The binder covered a patch of a BLUF domain-containing protein from Burkholderiales, made up of an exposed β-strand, the sheet beside it, and flanking helices and loops. All structures and binding outcomes described here were predicted from modeled complexes, and none was measured.

Target sequence: MSDLQCLLYMSTAARDMAPDELDAMLLRARARNQSMGITGALLHYGGRFVQILEGESASVEQCFQRISADKRHGEITRIHSGPVAAPSFPDWSMRYVVNAGPPDRAVVAFLDELQCRPSPETVRQAIALLGRLAGGSADWQSR

Starting minibinder, 63 residues: MTREEAERRMEELKKRYGDGEFFVVIDPDGEAKAVEEKTGKSTPVPPEDAKEFRDLYLEYLKN

Predicted starting complex, target first:
């Protein structure tokens, strides 16, 4: 297994998800990711998930297929995928990120644009945001 | 609780961790930190506060 891949996707979280249901989902996702050698981060913002997955190409694709079959998500959209030289989230099965306040209208509009009409610029901005949350020095792609 | 009440409580809890916009990052081992949106500067967050942030946020989204 020679190639590392990243995959950035968005989805819509179930609107009535209780905190205990979210906790259970996160624990299962972390265990699955660890067993598959997947690292990454999950942002929950304004009722949507933005997630990046890193790992061997076949493992990332298999993980995404399982996520896509999960009924707790809607409107799953693959935003970006590509090779990476090294993991940006080494040894973390998943980091969970939540907004510490009411959703900002400008951020919601950015996520709407990213989900509906992704562009190289909006993808770069999303990856930069997740990279800052992961400690700032990590690089999602070899650039 | 109401959206307005959840918002007020989130703003009160937020003040403990700084004046800027930040996200709460929760590692798989349960450690949490507040990470400033624009700079990446981080401040430790006790797990119970991280849970409260998440719970209030989910209440805010319910309508």
């Amino acid at each position: 297994m020679s190639d590392l891949q990243c995959l950035l996707y968005m989805s819509t979280a179930a609107r009535d998800m209780a905190p205990d249901e979210l906790d259970a989902m996160l624990l299962r996702a972390r265990a699955r990711n660890q067993s598959m050698g997947i690292t990454g981060a999950l942002l929950h913002y304004g009722g949507r998930f933005v997630q990046i997955l890193e790992g061997e190409s076949a493992s990332v694709e298999q993980c995404f297929q399982r996520i896509s079959a999960d009924k707790r998500h809607g409107e799953i959209t693959r935003i970006h995928s590509g090779p990476v030289a090294a993991p940006s989230f080494p040894d973390w099965s998943m980091r969970y990120v939540v907004n510490a306040g009411p959703p900002d209208r400008a951020v919601v509009a950015f996520l709407d644009e990213l989900q509906c009409r992704p562009s190289p610029e909006t993808v770069r901005q999303a990856i930069a945001l997740l990279g800052r949350l992961a400690g700032g020095s990590a690089d999602w792609q070899s650039r | 609780m109401t959206r307005e009440e959840a918002e007020r409580r989130m703003e009160e809890l937020k003040k403990r961790y700084g004046d800027g916009e930040f996200f709460v990052v929760i590692d798989p081992d349960g450690e949490a930190k507040a990470v400033e949106e624009k700079t990446g500067k981080s401040t430790p967050v006790p797990p119970e506060d991280a849970k409260e942030f998440r719970d209030l946020y989910l209440e805010y989204l319910k309508n």

The binder's first strand paired with target Tyr96 and Val98 through backbone hydrogen bonds, while its second helix lay against target Pro19, Leu22 and Asp23. Each variant was made from the baseline, the best binder so far. Residues below are the binder's unless assigned to the target.

## Variant 1

The variant with aspartate 27 to glutamine, lysine 33 to tryptophan and leucine 58 to glutamate showed greatly reduced predicted binding. It could not be placed reliably on the target. Asp27 had formed a salt bridge with target Arg95, and Leu58 had rested on target Pro19 and Leu22, so losing an ion pair and charging a nonpolar contact were both plausible costs.

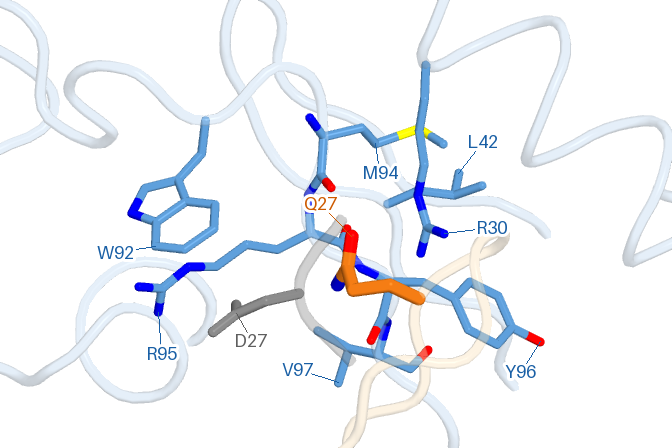
Aspartate 27 (gray) to glutamine (orange), overlaid on the earlier pose, with target Trp92 and Arg95 among the blue residues. The close-ups each come from a single predicted structure, whose polar contacts are dashed; the text goes by what most predictions agree on, which may be fewer bonds.

## Variant 2

With phenylalanine 23 to tyrosine, phenylalanine 53 to isoleucine and lysine 62 to arginine, computed affinity rose, setting a new baseline. On the first strand, Tyr23 kept the ring's contacts, including target Leu43, Tyr45, Val97 and Leu133. Ile53 still met target Ala100, and Arg62 brushed more of the target loop from Arg15 to Ala18. These small differences did not explain the gain.

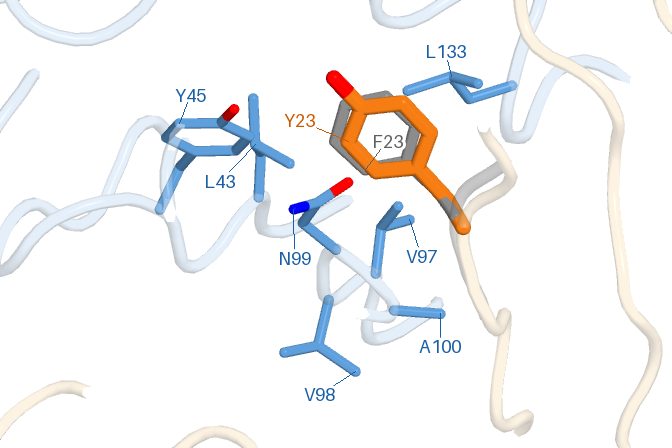
Phenylalanine 23 to tyrosine, with target Leu43, Tyr45, Val97 and Leu133.

## Variant 3

The mutant with tyrosine 23 to serine and isoleucine 53 to valine was expected to bind far less avidly than the baseline. Val53 still lay against target Ala100, but Ser23 lost target Leu43 and Tyr45 and only grazed its other neighbors. Vacating this largely hydrophobic site was the likelier cause.

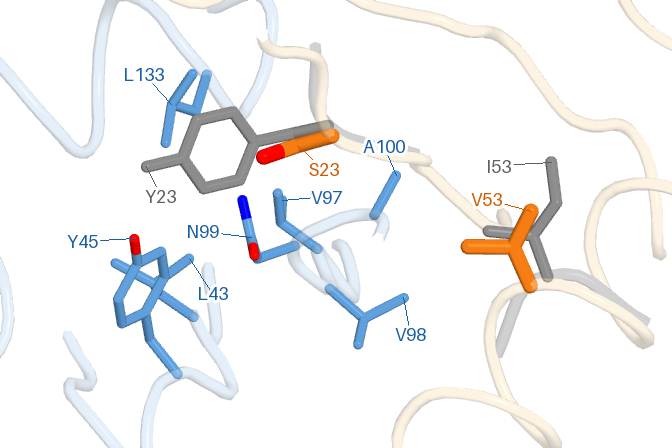
Tyrosine 23 to serine and isoleucine 53 to valine, with target Tyr45, Val97 and Ala100.

## Variant 4

Carrying methionine 10 to lysine and glutamate 21 to asparagine, the binder was predicted to bind much worse. No dependable complex emerged. Met10, on the first helix, had covered target Ala100, where a charge may have been unwelcome. Glu21 had no steady contact to explain an effect.

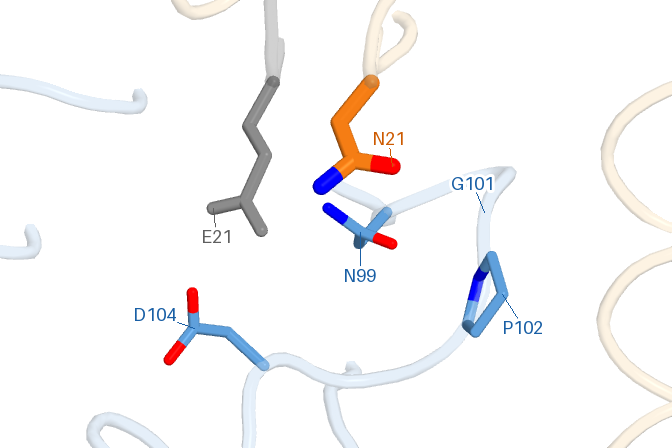
Glutamate 21 to asparagine, with target Asn99, Pro102 and Asp104.

## Variant 5

Predicted affinity for aspartate 27 to methionine, aspartate 55 to valine and arginine 62 to methionine fell sharply. The binding mode became uncertain. Methionine could not reproduce Asp27's salt bridge to target Arg95 and was a poor hydrogen-bond partner for target Trp92, although replacing Asp55 beside target Pro19, or Arg62, may also have mattered.

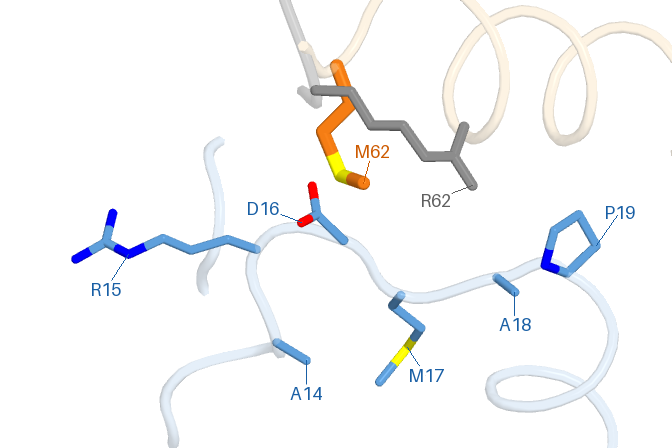
Arginine 62 to methionine, overlaid on the earlier pose, with target Ala14 through Pro19.

## Variant 6

For tyrosine 23 to glutamine with leucine 58 to methionine, the prediction was much weaker binding. The binder found no convincing position. Methionine kept position 58 nonpolar, so suspicion fell mainly on the polar amide replacing a ring beside target Leu43 and Val97.

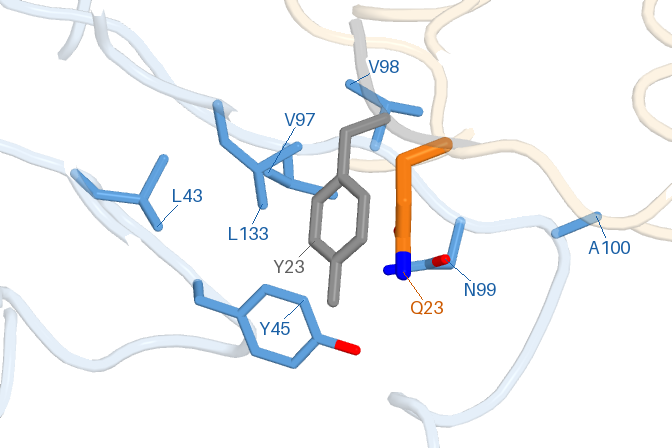
Tyrosine 23 to glutamine, with target Leu43, Tyr45 and Val97.

## Variant 7

The variant with methionine 10 to tyrosine and glutamate 37 to leucine showed far poorer modeled binding. Tyr10 extended its contact from target Ala100 to Gly101 and Pro102. Loop residue 37, however, lost its salt bridge to target Arg132 and drew away from target Leu129 and Leu133. Pro28 and Arg54 also lost packing, and these losses apparently outweighed the added contact.

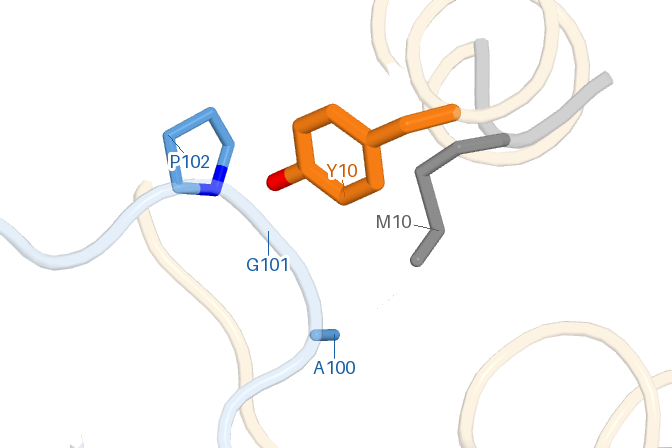
Methionine 10 to tyrosine, with target Ala100, Gly101 and Pro102.

## Variant 8

With tyrosine 23 to arginine, isoleucine 53 to alanine and arginine 62 to tyrosine, computed affinity dropped steeply. The new contacts could not be trusted. Arginine presumably suited the ring's hydrophobic site poorly, and alanine offered less surface to target Ala100.

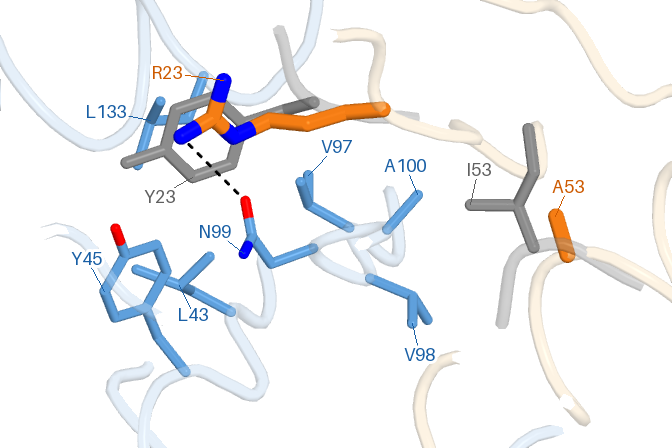
Tyrosine 23 to arginine and isoleucine 53 to alanine, with target Leu43, Val97 and Ala100.

## Variant 9

The mutant with aspartate 55 to proline, leucine 58 to arginine and leucine 61 to isoleucine was expected to bind far less tightly. Its placement was unresolved. All three mutations lay in the second helix, which proline may have distorted, while arginine brought charge to a position that had faced target Pro19 and Leu22.

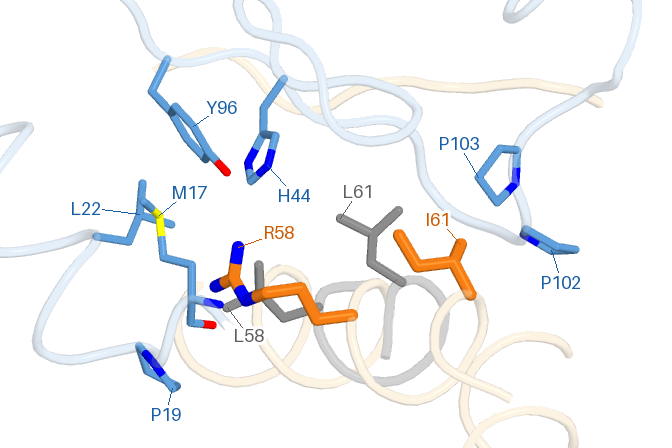
Leucine 61 to isoleucine and leucine 58 to arginine, overlaid on the earlier pose, with target Pro19, Leu22 and His44.

## Variant 10

Carrying glutamate 21 to aspartate, proline 28 to leucine and tyrosine 57 to isoleucine, the binder was predicted to bind far worse. No reliable arrangement was found. Tyr57 had contacted target His44, Val98 and Asn99 and hydrogen-bonded to the backbone of target Gly46, which an isoleucine side chain could not do. Pro28's fit against target Arg30, Trp92 and Met94 may also have suffered.

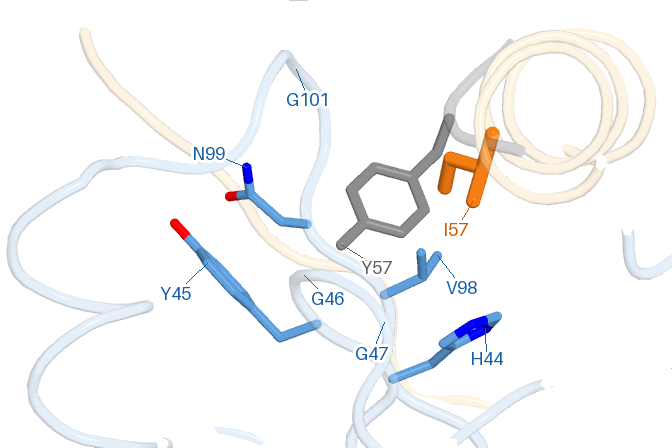
Tyrosine 57 to isoleucine, with target His44, Gly46 and Val98.

## Variant 11

Predicted affinity for glutamate 37 to serine with arginine 54 to tyrosine went down greatly. The complex was poorly defined. The original side chains had formed salt bridges with target Arg132 and Asp23, respectively, and removing both charges probably contributed.

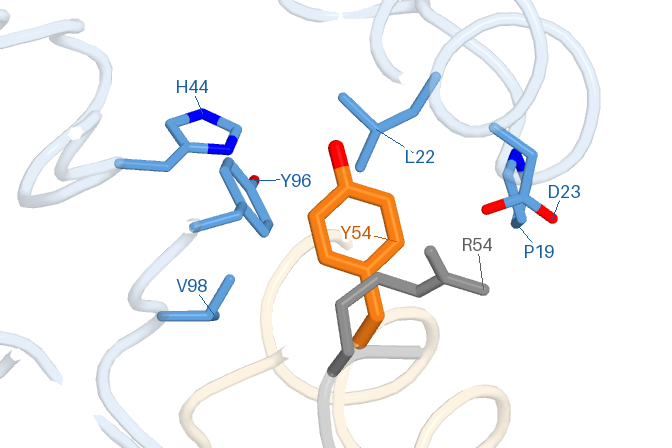
Arginine 54 to tyrosine, with target Leu22, Asp23 and Tyr96.

## Variant 12

For phenylalanine 22 to tyrosine with leucine 58 to phenylalanine, the computed result was a large loss of affinity. Phe58 retained target Pro19 and Leu22 and added His44. Tyr22, in the loop before the first strand, lost its backbone hydrogen bond and packing with target Ala100. That seemed the likelier cost, though the contacts did not reveal why a hydroxyl would cause it.

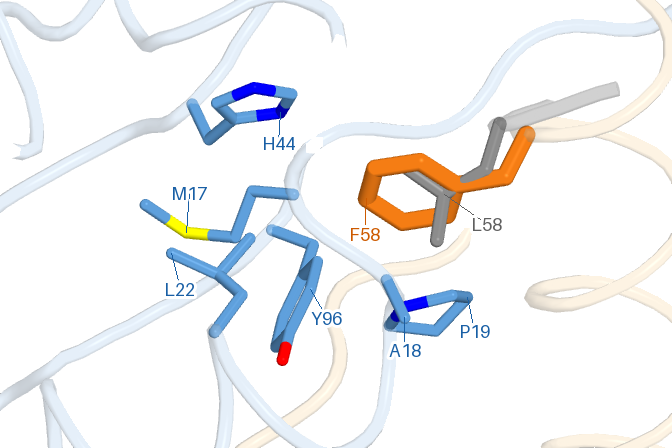
Leucine 58 to phenylalanine, with target Pro19, Leu22 and His44.

## Variant 13

The variant with lysine 14 to methionine and phenylalanine 22 to arginine showed improved predicted binding and became the baseline. Position 14 exchanged a hydrogen bond to the backbone of target Ala100 for nonpolar contact with that residue. Arg22 gave up the ring's packing there but preserved the backbone bond, suggesting that the ring was dispensable. Neither mutation was tested alone.

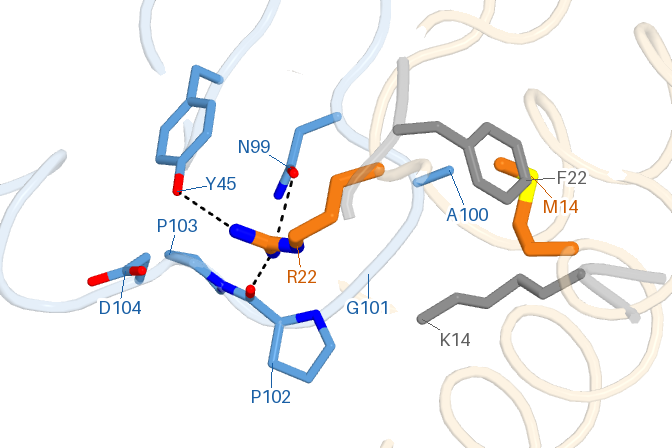
Phenylalanine 22 to arginine and lysine 14 to methionine, with target Ala100, Gly101 and Asp104.

## Variant 14

With glutamate 31 to serine, lysine 33 to leucine and proline 46 to serine, modeled affinity moved upward, and all three were carried forward. Lys33, on the second strand, had held a positive charge near target Arg95, which Leu33 merely skimmed. Relief of that repulsion was a plausible but unisolated explanation, since positions 31 and 46 made no steady contact.

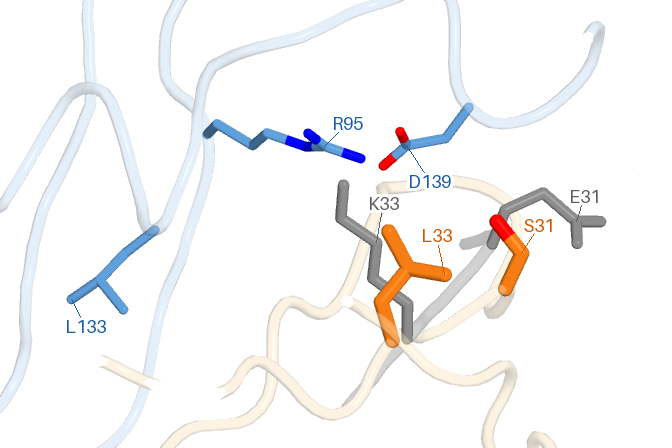
Lysine 33 to leucine and glutamate 31 to serine, with target Arg95, Leu133 and Asp139.

## Variant 15

The mutant with lysine 38 to valine and leucine 58 to tryptophan was expected to bind more avidly and replaced the baseline. The binder shifted on the target. Trp58 kept target Pro19 and Leu22, reached target Leu26 and Tyr96, and hydrogen-bonded to target Asp23. An indole, broadly nonpolar with one donor, appeared well suited to this site. Val38 gained a backbone hydrogen bond to target Arg132, so either mutation could have helped.

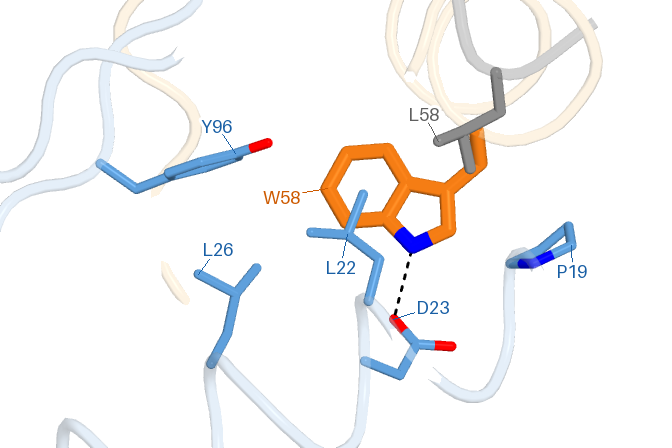
Leucine 58 to tryptophan, with the old binder overlaid on the new pose, beside target Pro19, Leu22, Asp23, Leu26 and Tyr96.

## Variant 16

Carrying arginine 22 to valine, glutamate 36 to methionine and arginine 62 to glutamine, the binder was predicted to bind much worse. Position 22 lost backbone hydrogen bonds to target Ala100 and Gly101 and a salt bridge to target Asp104. Gln62 kept target Met17 but lost target Ala18, Pro19 and His44, while Trp58 and Val38 lost their hydrogen bonds. Glu36 had scarcely met the target, so the arginines probably mattered more.

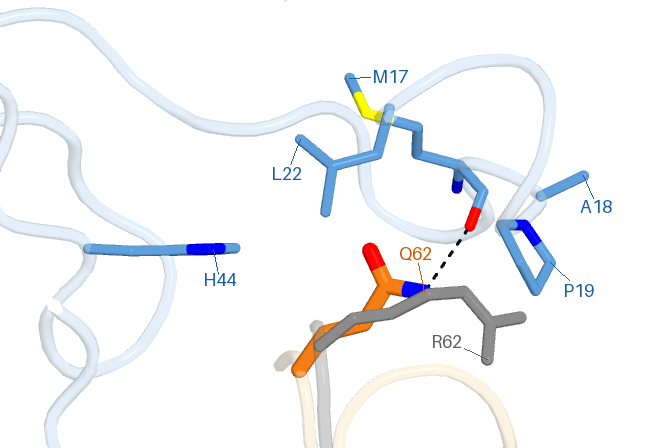
Arginine 62 to glutamine, with target Met17, Ala18, Pro19 and His44.

## What the predictions favored

Variant 15 was the best design, with a confidently modeled interface and far better predicted binding than the start. It combined the mutations of variants 2, 13, 14 and 15.

Final sequence: MTREEAERRMEELMKRYGDGERYVVIDPDGSALAVEEVTGKSTPVSPEDAKEIRDLYWEYLRN

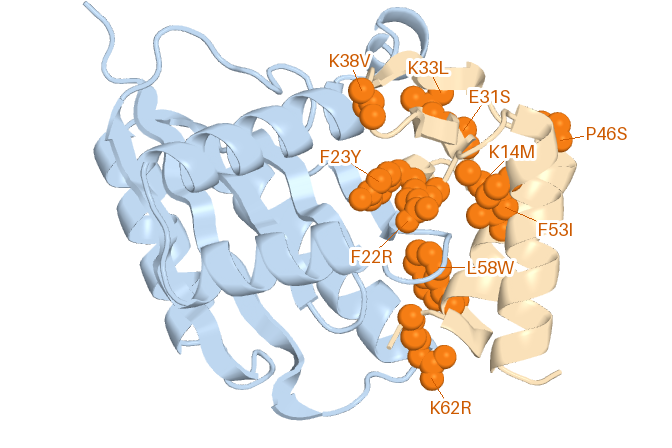
The final complex, with the target pale blue, the binder pale orange, and side chains differing from the start as orange spheres.

The predictions favored a binder strand paired through Val24 and Ile26 with target Val98 and Tyr96, with an aromatic ring at position 23. On the second helix, they favored tyrosine at 57 against target His44 and tryptophan at 58 against target Leu22 and Asp23. Around this core, the best design placed methionines at 10 and 14 over target Ala100, an acid at 27 and a neutral residue at 33 near target Arg95, and arginines at 22 and 62 toward target Asp104 and Met17, respectively.

Disfavored designs had small or polar nonaromatic residues at 23, charge at 58, proline within the second helix, broken salt bridges, or no backbone bond at 22. Because every variant combined mutations, these preferences remained inferences.